A glutamate on a strand lies at the heart of this site on an SCP2 domain-containing protein from Bacillaceae, with more acidic residues to one side and helices bearing tyrosine and methionine to the other. The binder is an antibody Fv. Every structure here is modelled, and every verdict on binding is predicted from the model rather than measured.

Target sequence: MNVTLLQNGTRLNIARGYLSMVAVDNFLKRINHQPVVRILVPNEPVTVLIRNRKDACYLIFSKDKVEFIKEYNGEIDCELSGEEKMIQSILDGKIRLQEAIKLRHVQIECNYRTMLLLESFFWLQRVEG

Starting design: VH: QVQLVQSGAEVKKPGSSVKVSCKASGGSIDSLKLSWVRQAPGQGLEWMGSIQLGLGVANYAQKFQGRVTITADESTSTAYMELSSLRSEDTAVYYCARNYGLRTDHWGQGTLVTVSS VL: DIQMTQSPSSVSASVGDRVTITCRASQGSILGYNWYQQKPGKAPKLLIYATNKLKSGVPSRFSGSGSGTDFTLTISSLQPEDFATYYCQQKGFLSTFGQGTKVEIK

In silico complex, binder last:
Amino acid sequence: MNVTLLQNGTRLNIARGYLSMVAVDNFLKRINHQPVVRILVPNEPVTVLIRNRKDACYLIFSKDKVEFIKEYNGEIDCELSGEEKMIQSILDGKIRLQEAIKLRHVQIECNYRTMLLLESFFWLQRVEG
Amino acid sequence: QVQLVQSGAEVKKPGSSVKVSCKASGGSIDSLKLSWVRQAPGQGLEWMGSIQLGLGVANYAQKFQGRVTITADESTSTAYMELSSLRSEDTAVYYCARNYGLRTDHWGQGTLVTVSS
Amino acid sequence: DIQMTQSPSSVSASVGDRVTITCRASQGSILGYNWYQQKPGKAPKLLIYATNKLKSGVPSRFSGSGSGTDFTLTISSLQPEDFATYYCQQKGFLSTFGQGTKVEIK
């Protein structure tokens, strides 16, 4: 079912990548309202390039906030790639990051400590009814 | 400073197997993946396979599926690549490679394996 | 397995020249591309990761770009130490290198 929002370019974004954008927005709301999670963030920001077949964007974890941006020219700490629905499931805490990697649902390039840190961030944001 | 030190050169007969080791020394390597890449004399780089360190998941190029096994022993910080049923065209320098984060790579010195009768 | 076509196979150039090397993949990657430099008797050295990110310590005359199945390494002003063979690599669960491009002095 398509969600009807504002009538400008928003509808086109909904059709192409809405599920990913909604999951991102919900993730950002949860993590930015949980300061205990940000205690785990290192002093230097952790920058994750998230890539699927269509798009790439950046998730940046800082002590003061977590943000999602589409354009970033700096160095990155992690590249995480997969289909949109699997990325959404990881952000919603419906599957552990390590499990998704083991099952070959997503691919990741980063050091081991960063992978464990990201799993903690994503899993602590589990969506529970 | 971290170094990847590979086992020494080997001369093998056709039909035999070779096991090359790759040991990390001189520091901590916090890598998720280790890869094996070979290069025959005068030829380009050829990816053979990789292992996800800590997760134990290995992937192999189709050309080597069934002949190559990549393993790791975390207690000794050593990875291994075993290639079986050797042929003369397997003569090459074999490299291990680890990415220490996205922005840094480490390559072993290479191990020459010569397959001849 | 993905196939990689790298071109040209060799290029003859002078110091100061702009050099462009391209790779075409048989399928797009869901991870980015790497570029490596290799000199005779040495292991390869990473130049570019994630398609367009410069490895620390690599001179800024090197750059990477591309999308989909077409990717490019550019050396904006060739230096004497840049004469080498260059390889692209598509990454993923499986990986593939291009055939290499030898950059030679004219």
């Amino acid at each position: 079912m398509n969600v009807t929002l504002l009538q400008n370019g928003t509808r086109l974004n909904i059709a192409r990548g809405y599920l990913s954008m909604v999951a991102v927005d919900n993730f950002l709301k949860r993590i930015n309202h949980q300061p205990v999670v940000r205690i785990l963030v290192p002093n230097e920001p952790v920058t994750v390039l998230i890539r699927n077949r269509k798009d790439a964007c950046y998730l940046i974890f800082s002590k003061d906030k977590v943000e999602f941006i589409k354009e970033y020219n700096g160095e990155i700490d992690c590249e995480l790639s997969g289909e949109e629905k699997m990325i959404q499931s990881i952000l919603d805490g419906k599957i552990r990051l390590q499990e998704a990697i083991k099952l070959r649902h997503v691919q990741i390039e980063c050091n081991y400590r960063t992978m464990l840190l990201l799993e903690s961030f994503f899993w602590l944001q589990r969506v529970e009814g | 400073q971290v170094q990847l030190v590979q086992s020494g050169a080997e001369v093998k007969k056709p039909g035999s197997s070779v096991k090359v080791s790759c040991k990390a020394s001189g520091g901590s390597i916090d890598s998720l993946k280790l890869s094996w890449v070979r290069q025959a004399p005068g030829q380009g780089l050829e990816w053979m396979g990789s292992i996800q360190l800590g997760l134990g998941v290995a992937n192999y190029a189709q050309k080597f599926q069934g002949r190559v096994t990549i393993t790791a022993d975390e207690s000794t910080s050593t990875a291994y690549m075993e290639l079986s049923s050797l042929r003369s065209e397997d003569t090459a320098v074999y490299y291990c490679a680890r990415n220490y984060g996205l922005r840094t790579d480490h390559w072993g010195q290479g191990t020459l394996v010569t397959v001849s009768s | 397995d993905i196939q990689m076509t790298q071109s040209p196979s060799s290029v003859s150039a002078s110091v100061g020249d702009r050099v462009t090397i391209t790779c075409r993949a048989s399928q797009g990657s869901i991870l980015g591309y790497n570029w490596y430099q290799q000199k005779p008797g040495k292991a390869p050295k990473l130049l570019i990761y994630a398609t367009n990110k410069l490895k620390s310590g690599v001179p800024s005359r090197f750059s990477g770009s591309g999308s989909g199945t077409d990717f490019t390494l550019t050396i904006s002003s060739l230096q004497p130490e840049d004469f080498a063979t260059y390889y692209c690599q598509q990454k993923g669960f499986l990986s593939t290198f291009g055939q290499g491009t030898k950059v030679e002095i004219k």

Numbering is sequential along each chain. Binder residues are marked heavy or light, and unmarked residues are the target's. Initially that glutamate, Glu109, forms salt bridges with heavy Lys33 and light Lys91, while heavy Leu32 and heavy Leu55 rest against the helices.

In round 1, with heavy Gly54→Val in CDR-H2 and light Ile30→Gly in CDR-L1, predicted affinity goes up. Valine reaches Tyr112 from a position that had no steady contact. The new glycine gives up packing against Ser81 and Gln107 but keeps the backbone hydrogen bond to Ser81. Covering the aromatic ring may help, though neither substitution is tested alone. Both enter the reference, the best design so far.

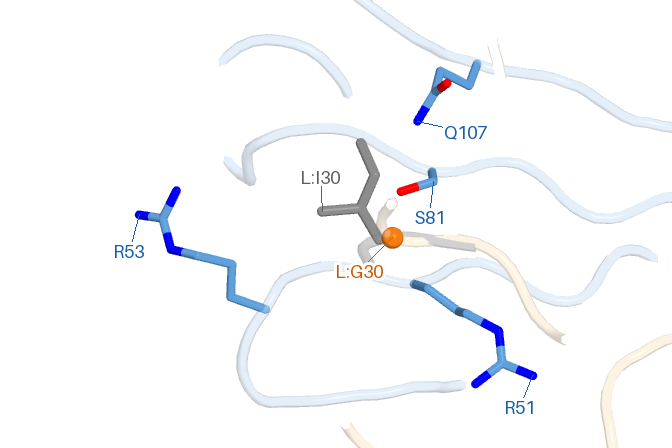
Light Ile30→Gly near Arg51, Arg53, Ser81 and Gln107, with the old side chain gray, the new residue orange and the target blue. In every panel, a dashed line is a polar contact in that particular model; some don't hold up in repeat predictions, and the text doesn't count them.

Round 2 makes three substitutions: heavy Lys33→Thr, heavy Gly101→Asn and light Phe93→Ile. The predicted outcome for binding is an improvement. The pose shifts, and threonine forfeits the lysine's bridge to Glu109. In CDR-H3, asparagine hydrogen-bonds to Asn111 and Thr114, where glycine hardly reached the target. In CDR-L3, isoleucine leaves the phenylalanine's place by Arg104 and Val106 to lie across Glu79, Ser81 and Gln107 through Glu109, its backbone bonded to Glu79. Either new attachment could contribute, and all three substitutions are carried forward.

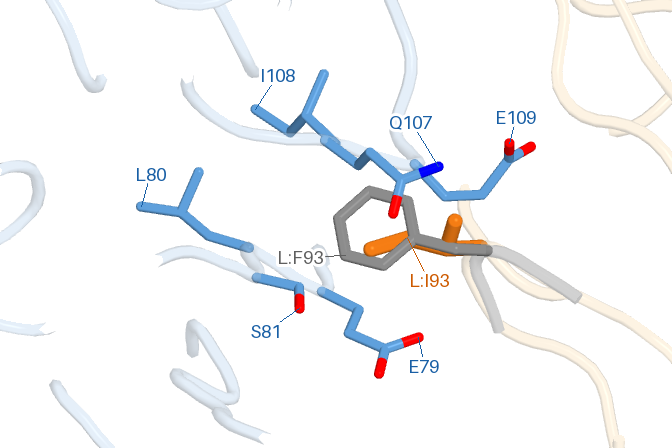
Light Phe93→Ile among Glu79, Ser81, Gln107 and Glu109, with the old binder laid onto the new pose.

With round 3's heavy Thr33→Asp, heavy Gln52→Leu and heavy Asn101→Asp, binding is expected to be severely compromised. Heavy Asp33 puts a negative charge beside Glu109, and heavy Asp101 loses the asparagine's hydrogen bonds. Leucine meets Met115 where glutamine met Tyr112, and the pose moves. Adding carboxylates to face an acidic surface is a plausible cause. The reference stands.

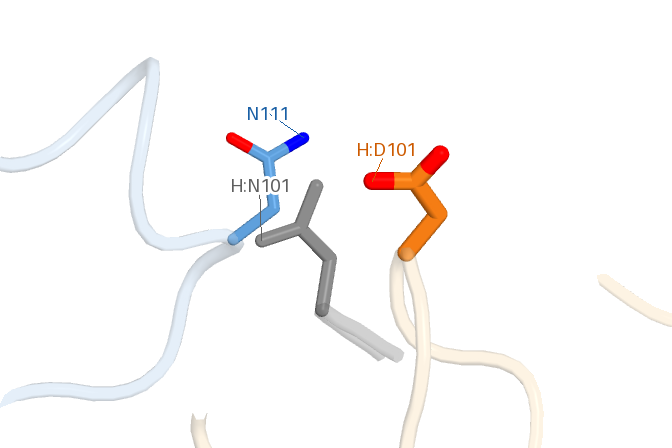
Heavy Asn101→Asp beside Asn111, with the old binder superposed on the new pose.

Round 4 pairs heavy Leu102→Glu in CDR-H3 with light Tyr49→Val in the framework, and the computed effect on binding is strongly unfavorable. Leucine lay against Ile76, Asp77 and Glu109, whereas glutamate finds no lasting partner in an altered pose. The tyrosine only grazed Glu75, so lost leucine packing and charge repulsion seem the likelier explanation. Neither substitution is kept.

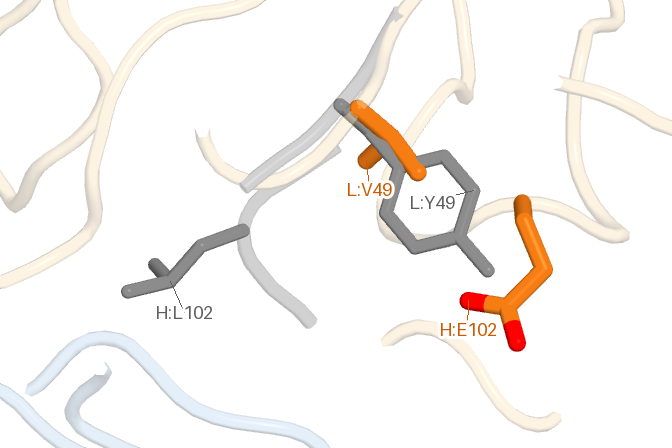
Heavy Leu102→Glu and light Tyr49→Val, old binder overlaid on the new pose, with no target residue near enough to draw.

Applied to the reference in round 5, heavy Ala58→Pro, light Leu31→Phe and light Gly32→Phe are predicted to be roughly neutral for binding. The proline backbone accepts a hydrogen bond from Arg104. Light Phe31 trades Leu49 and Glu79 for Arg51, and light Phe32 settles against Ile76. Heavy Leu55 meanwhile leaves Gln98 and Met115, perhaps cancelling the gains. The reference is unchanged.

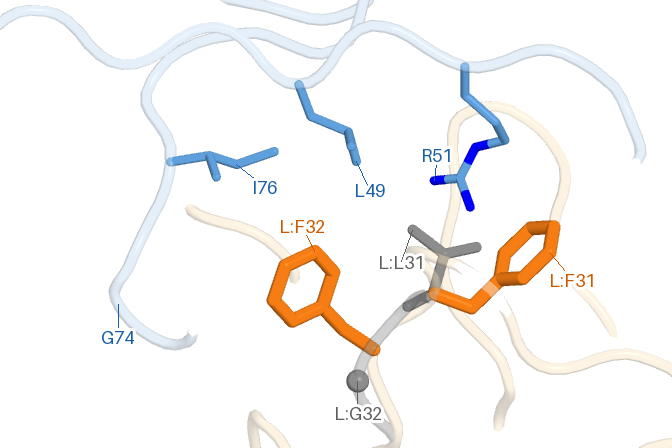
Light Leu31→Phe and light Gly32→Phe near Leu49, Arg51 and Ile76, old binder overlaid on the new pose.

The round 6 variant, heavy Asn101→Glu, shows a large loss of predicted affinity. Glutamate forms a salt bridge with Arg113, but the hydrogen bonds to Asn111 and Thr114 disappear and the binder shifts. This lone substitution suggests that a short neutral amide, able both to donate and to accept hydrogen bonds, fits here better than a longer acid.

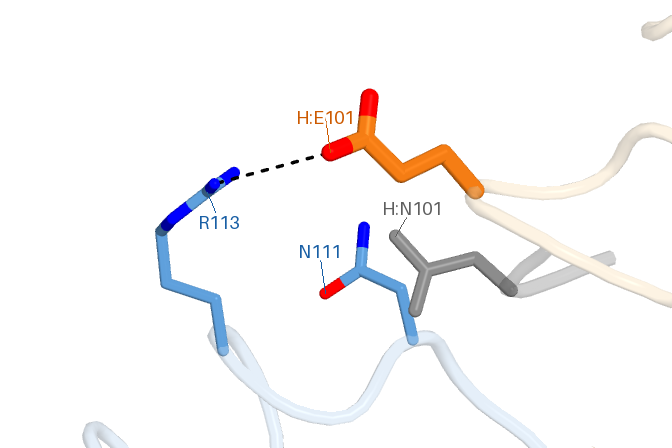
Heavy Asn101→Glu with Asn111 and Arg113, old binder overlaid on the new pose.

In round 7, with light Ser29→Trp in CDR-L1, predicted affinity goes down. A backbone hydrogen bond to Arg51 gives way to packing against Leu49, Arg51, Lys54 and Ala56. Elsewhere, heavy Asn101 loses hydrogen bonds to Thr114 and the Asn111 backbone. The bulky ring may disturb the wider fit, although the contacts do not settle the cause. Serine stays.

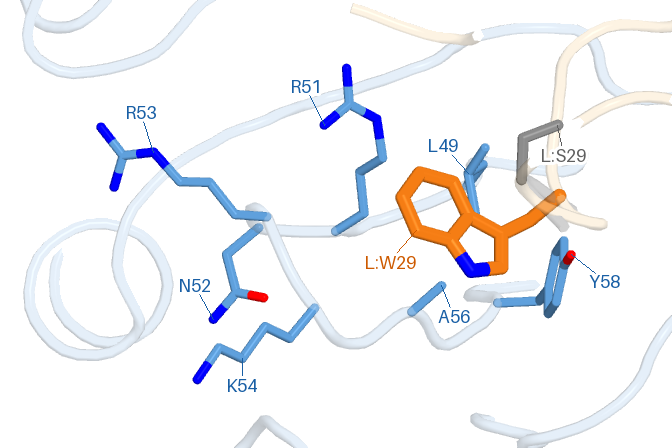
Light Ser29→Trp near Leu49, Arg51, Lys54 and Ala56.

Round 8 changes CDR-H1 through heavy Asp30→Glu and heavy Thr33→Tyr. The modelled outcome is essentially no change in binding. Glutamate leans on Tyr112 in place of the aspartate's salt bridge to Arg113. Tyrosine packs against and hydrogen-bonds to Glu109, which threonine only brushed. One polar interaction seems to offset another, and the pair is set aside.

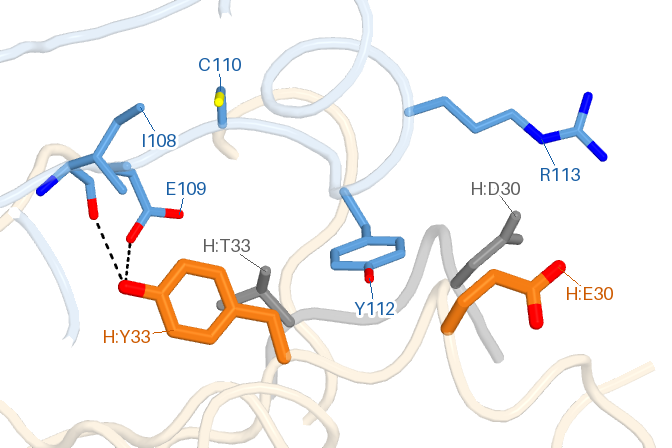
Heavy Asp30→Glu and heavy Thr33→Tyr with Glu109, Tyr112 and Arg113.

Given heavy Asp30→Trp, heavy Thr33→Arg and heavy Leu102→Tyr in round 9, binding is expected to weaken. Arginine pairs with Glu109, and tyrosine keeps the leucine's partners while bonding to the backbones of Glu79 and Glu109. Tryptophan, however, offers nothing in place of the Arg113 bridge, and heavy Asn101 exchanges its backbone-mediated bonds with Asn111 for a side-chain bond. These losses may outweigh the attractive new contacts, but no single cause is isolated. The reference holds.

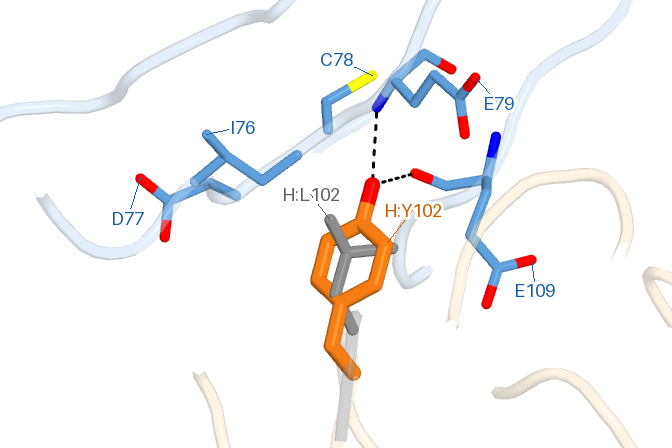
Heavy Leu102→Tyr among Ile76, Asp77, Cys78, Glu79 and Glu109.

Round 10 brings heavy Leu55→Phe and light Leu31→Glu, whose computed effect on binding is about neutral. Phenylalanine stays on the helices, gaining Ile101 and Lys102 while leaving Tyr112. Glutamate bridges to Arg51 but also approaches Glu79, so attraction and repulsion may balance. Neither is adopted.

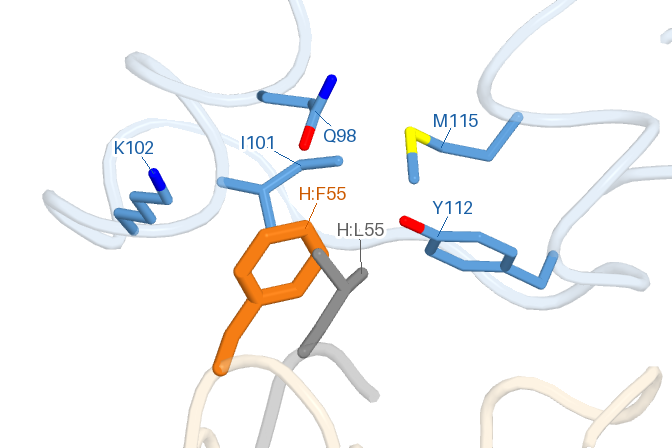
Heavy Leu55→Phe with Gln98, Ile101, Lys102, Tyr112 and Met115.

Applied in round 11, light Leu31→Val and light Ile93→Val leave predicted binding about where it was. Light Val31 touches Ile76 instead of Leu49 and Glu79. Light Val93 loses Ser81 and Glu109 but preserves the backbone bond to Glu79 and packing against Glu79, Gln107 and Ile108. A smaller branched side chain apparently suffices there, though the reference is retained.

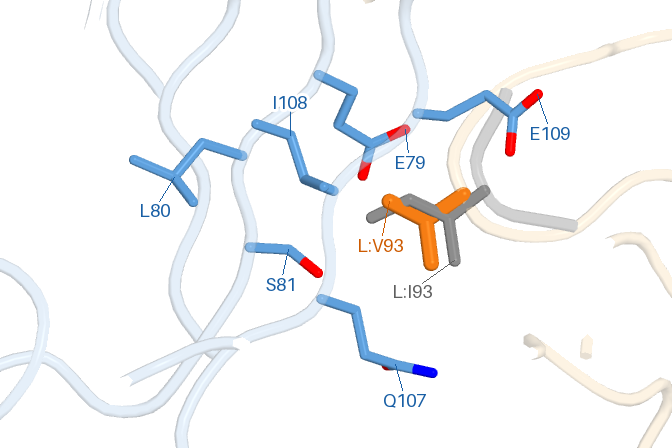
Light Ile93→Val beside Glu79, Ser81, Gln107 and Ile108.

The round 12 variant, heavy Asp30→Phe with light Ile93→Leu, is near parity in predicted affinity. Leucine reproduces the isoleucine's contacts. Phenylalanine has no stable partner, but neighboring heavy Ser31 gains a backbone bond with Tyr112. The lost salt bridge to Arg113 therefore looks replaceable. The variant is not carried forward.

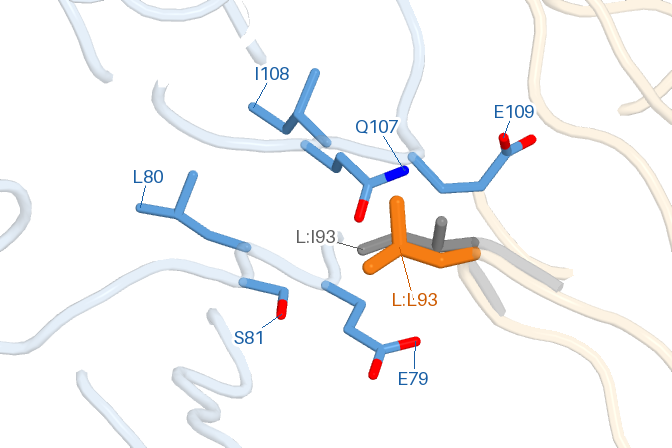
Light Ile93→Leu beside Glu79, Ser81, Gln107, Ile108 and Glu109.

In round 13, with heavy Gln52→Asn in CDR-H2, predicted affinity rises. Glutamine rested on Tyr112, while the shorter amide merely skims Ile101, Ile108 and Met115, so its own contacts do not explain the gain. The benefit may be indirect, since heavy Asp30 now packs against Asn111 and hydrogen-bonds to the backbones of Tyr112 and Arg113. This design becomes the reference.

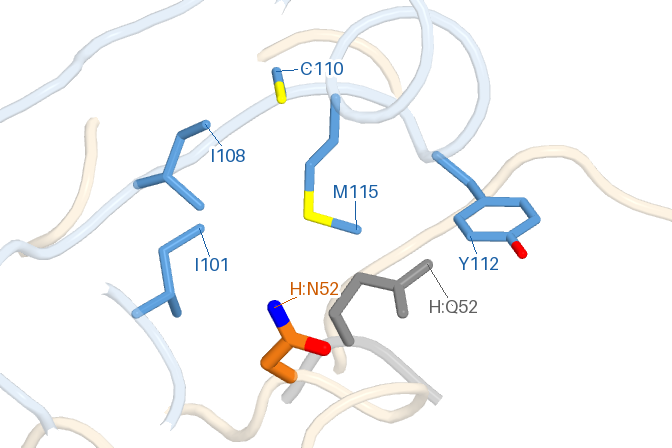
Heavy Gln52→Asn near Ile101, Ile108, Tyr112 and Met115.

Round 14 makes one substitution, light Ile93→Ser. The predicted outcome for binding is a steep decline. Packing across the strands vanishes, the backbone hydrogen bond moves from Glu79 to Gln107, and the pose changes. Since valine and leucine were tolerated, serine probably lacks the nonpolar bulk to hold this position. Isoleucine remains.

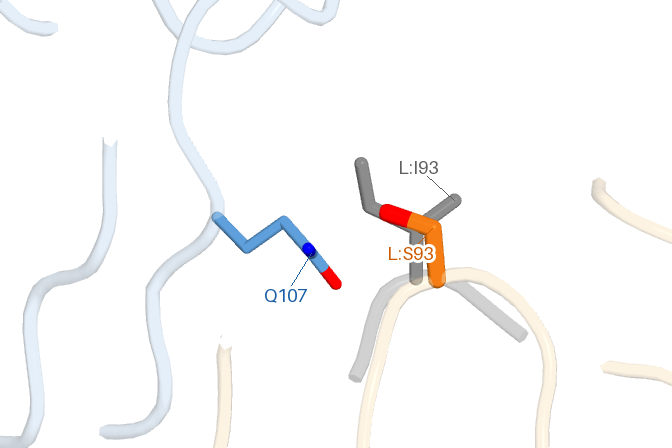
Light Ile93→Ser beside Gln107, old binder overlaid on the new pose.

With round 15's heavy Asn59→Leu and light Gly30→Trp, binding is expected to suffer greatly. Leucine cannot make the asparagine's hydrogen bond to Gln107 and lies against Arg104 instead. Tryptophan spreads over Arg53, Ser81 through Glu83 and Gln107, and its backbone bonds to Ser81 rather than Tyr58. The binder shifts, possibly to accommodate the ring, and heavy Thr33 loses its hold on Glu109. Both substitutions are discarded.

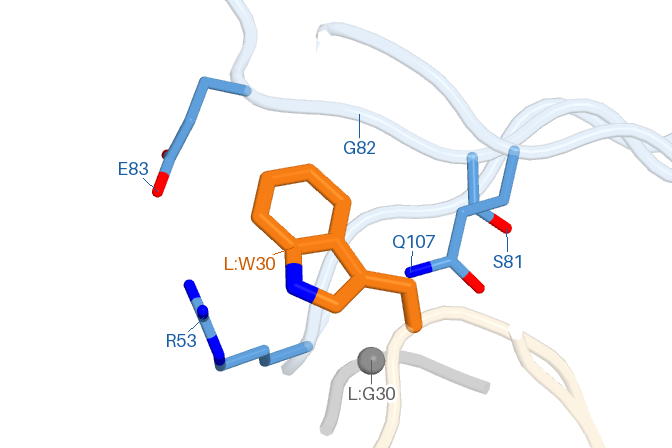
Light Gly30→Trp with Arg53, Ser81, Glu83 and Gln107, old binder overlaid on the new pose.

The best design is that of round 13, predicted to bind far better than the start and with a confidently modelled interface. It carries heavy Lys33→Thr, heavy Gln52→Asn, heavy Gly54→Val, heavy Gly101→Asn, light Ile30→Gly and light Phe93→Ile.

Final design: VH: QVQLVQSGAEVKKPGSSVKVSCKASGGSIDSLTLSWVRQAPGQGLEWMGSINLVLGVANYAQKFQGRVTITADESTSTAYMELSSLRSEDTAVYYCARNYNLRTDHWGQGTLVTVSS VL: DIQMTQSPSSVSASVGDRVTITCRASQGSGLGYNWYQQKPGKAPKLLIYATNKLKSGVPSRFSGSGSGTDFTLTISSLQPEDFATYYCQQKGILSTFGQGTKVEIK

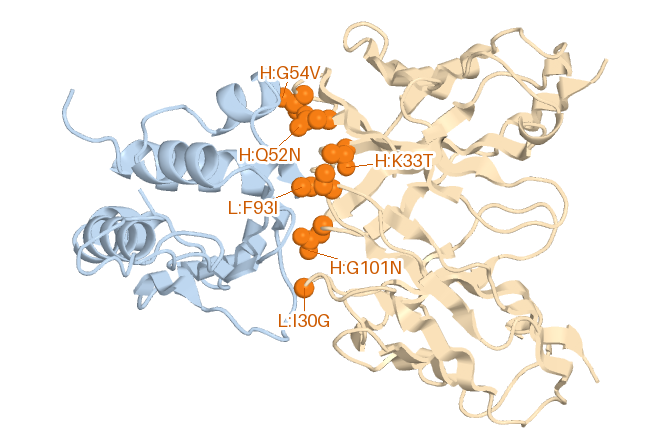
The whole final complex, with the target pale blue, the binder pale orange and side chains that differ from the start as orange spheres.

Against this target, the predictions favor an aliphatic side chain at light 93 spanning the strands around Glu79 and Gln107, asparagine at heavy 101 beside Asn111, and leucine at heavy 102 against Ile76 and Glu109. In the best model, nonpolar residues at heavy 32, 54 and 55 cover the helices, while light Lys91 and heavy Thr33 give Glu109 its polar partners. The shorter amide is preferred at heavy 52, and small residues appear to suit light 29 and 30, which bond through their backbones. Heavy 30 and light 31 seem more permissive. The predictions argue against acids at heavy 101, serine at light 93 and tryptophan at light 29. On the evidence of combined substitutions only, they also discourage acids at heavy 33 and 102 and tryptophan at light 30.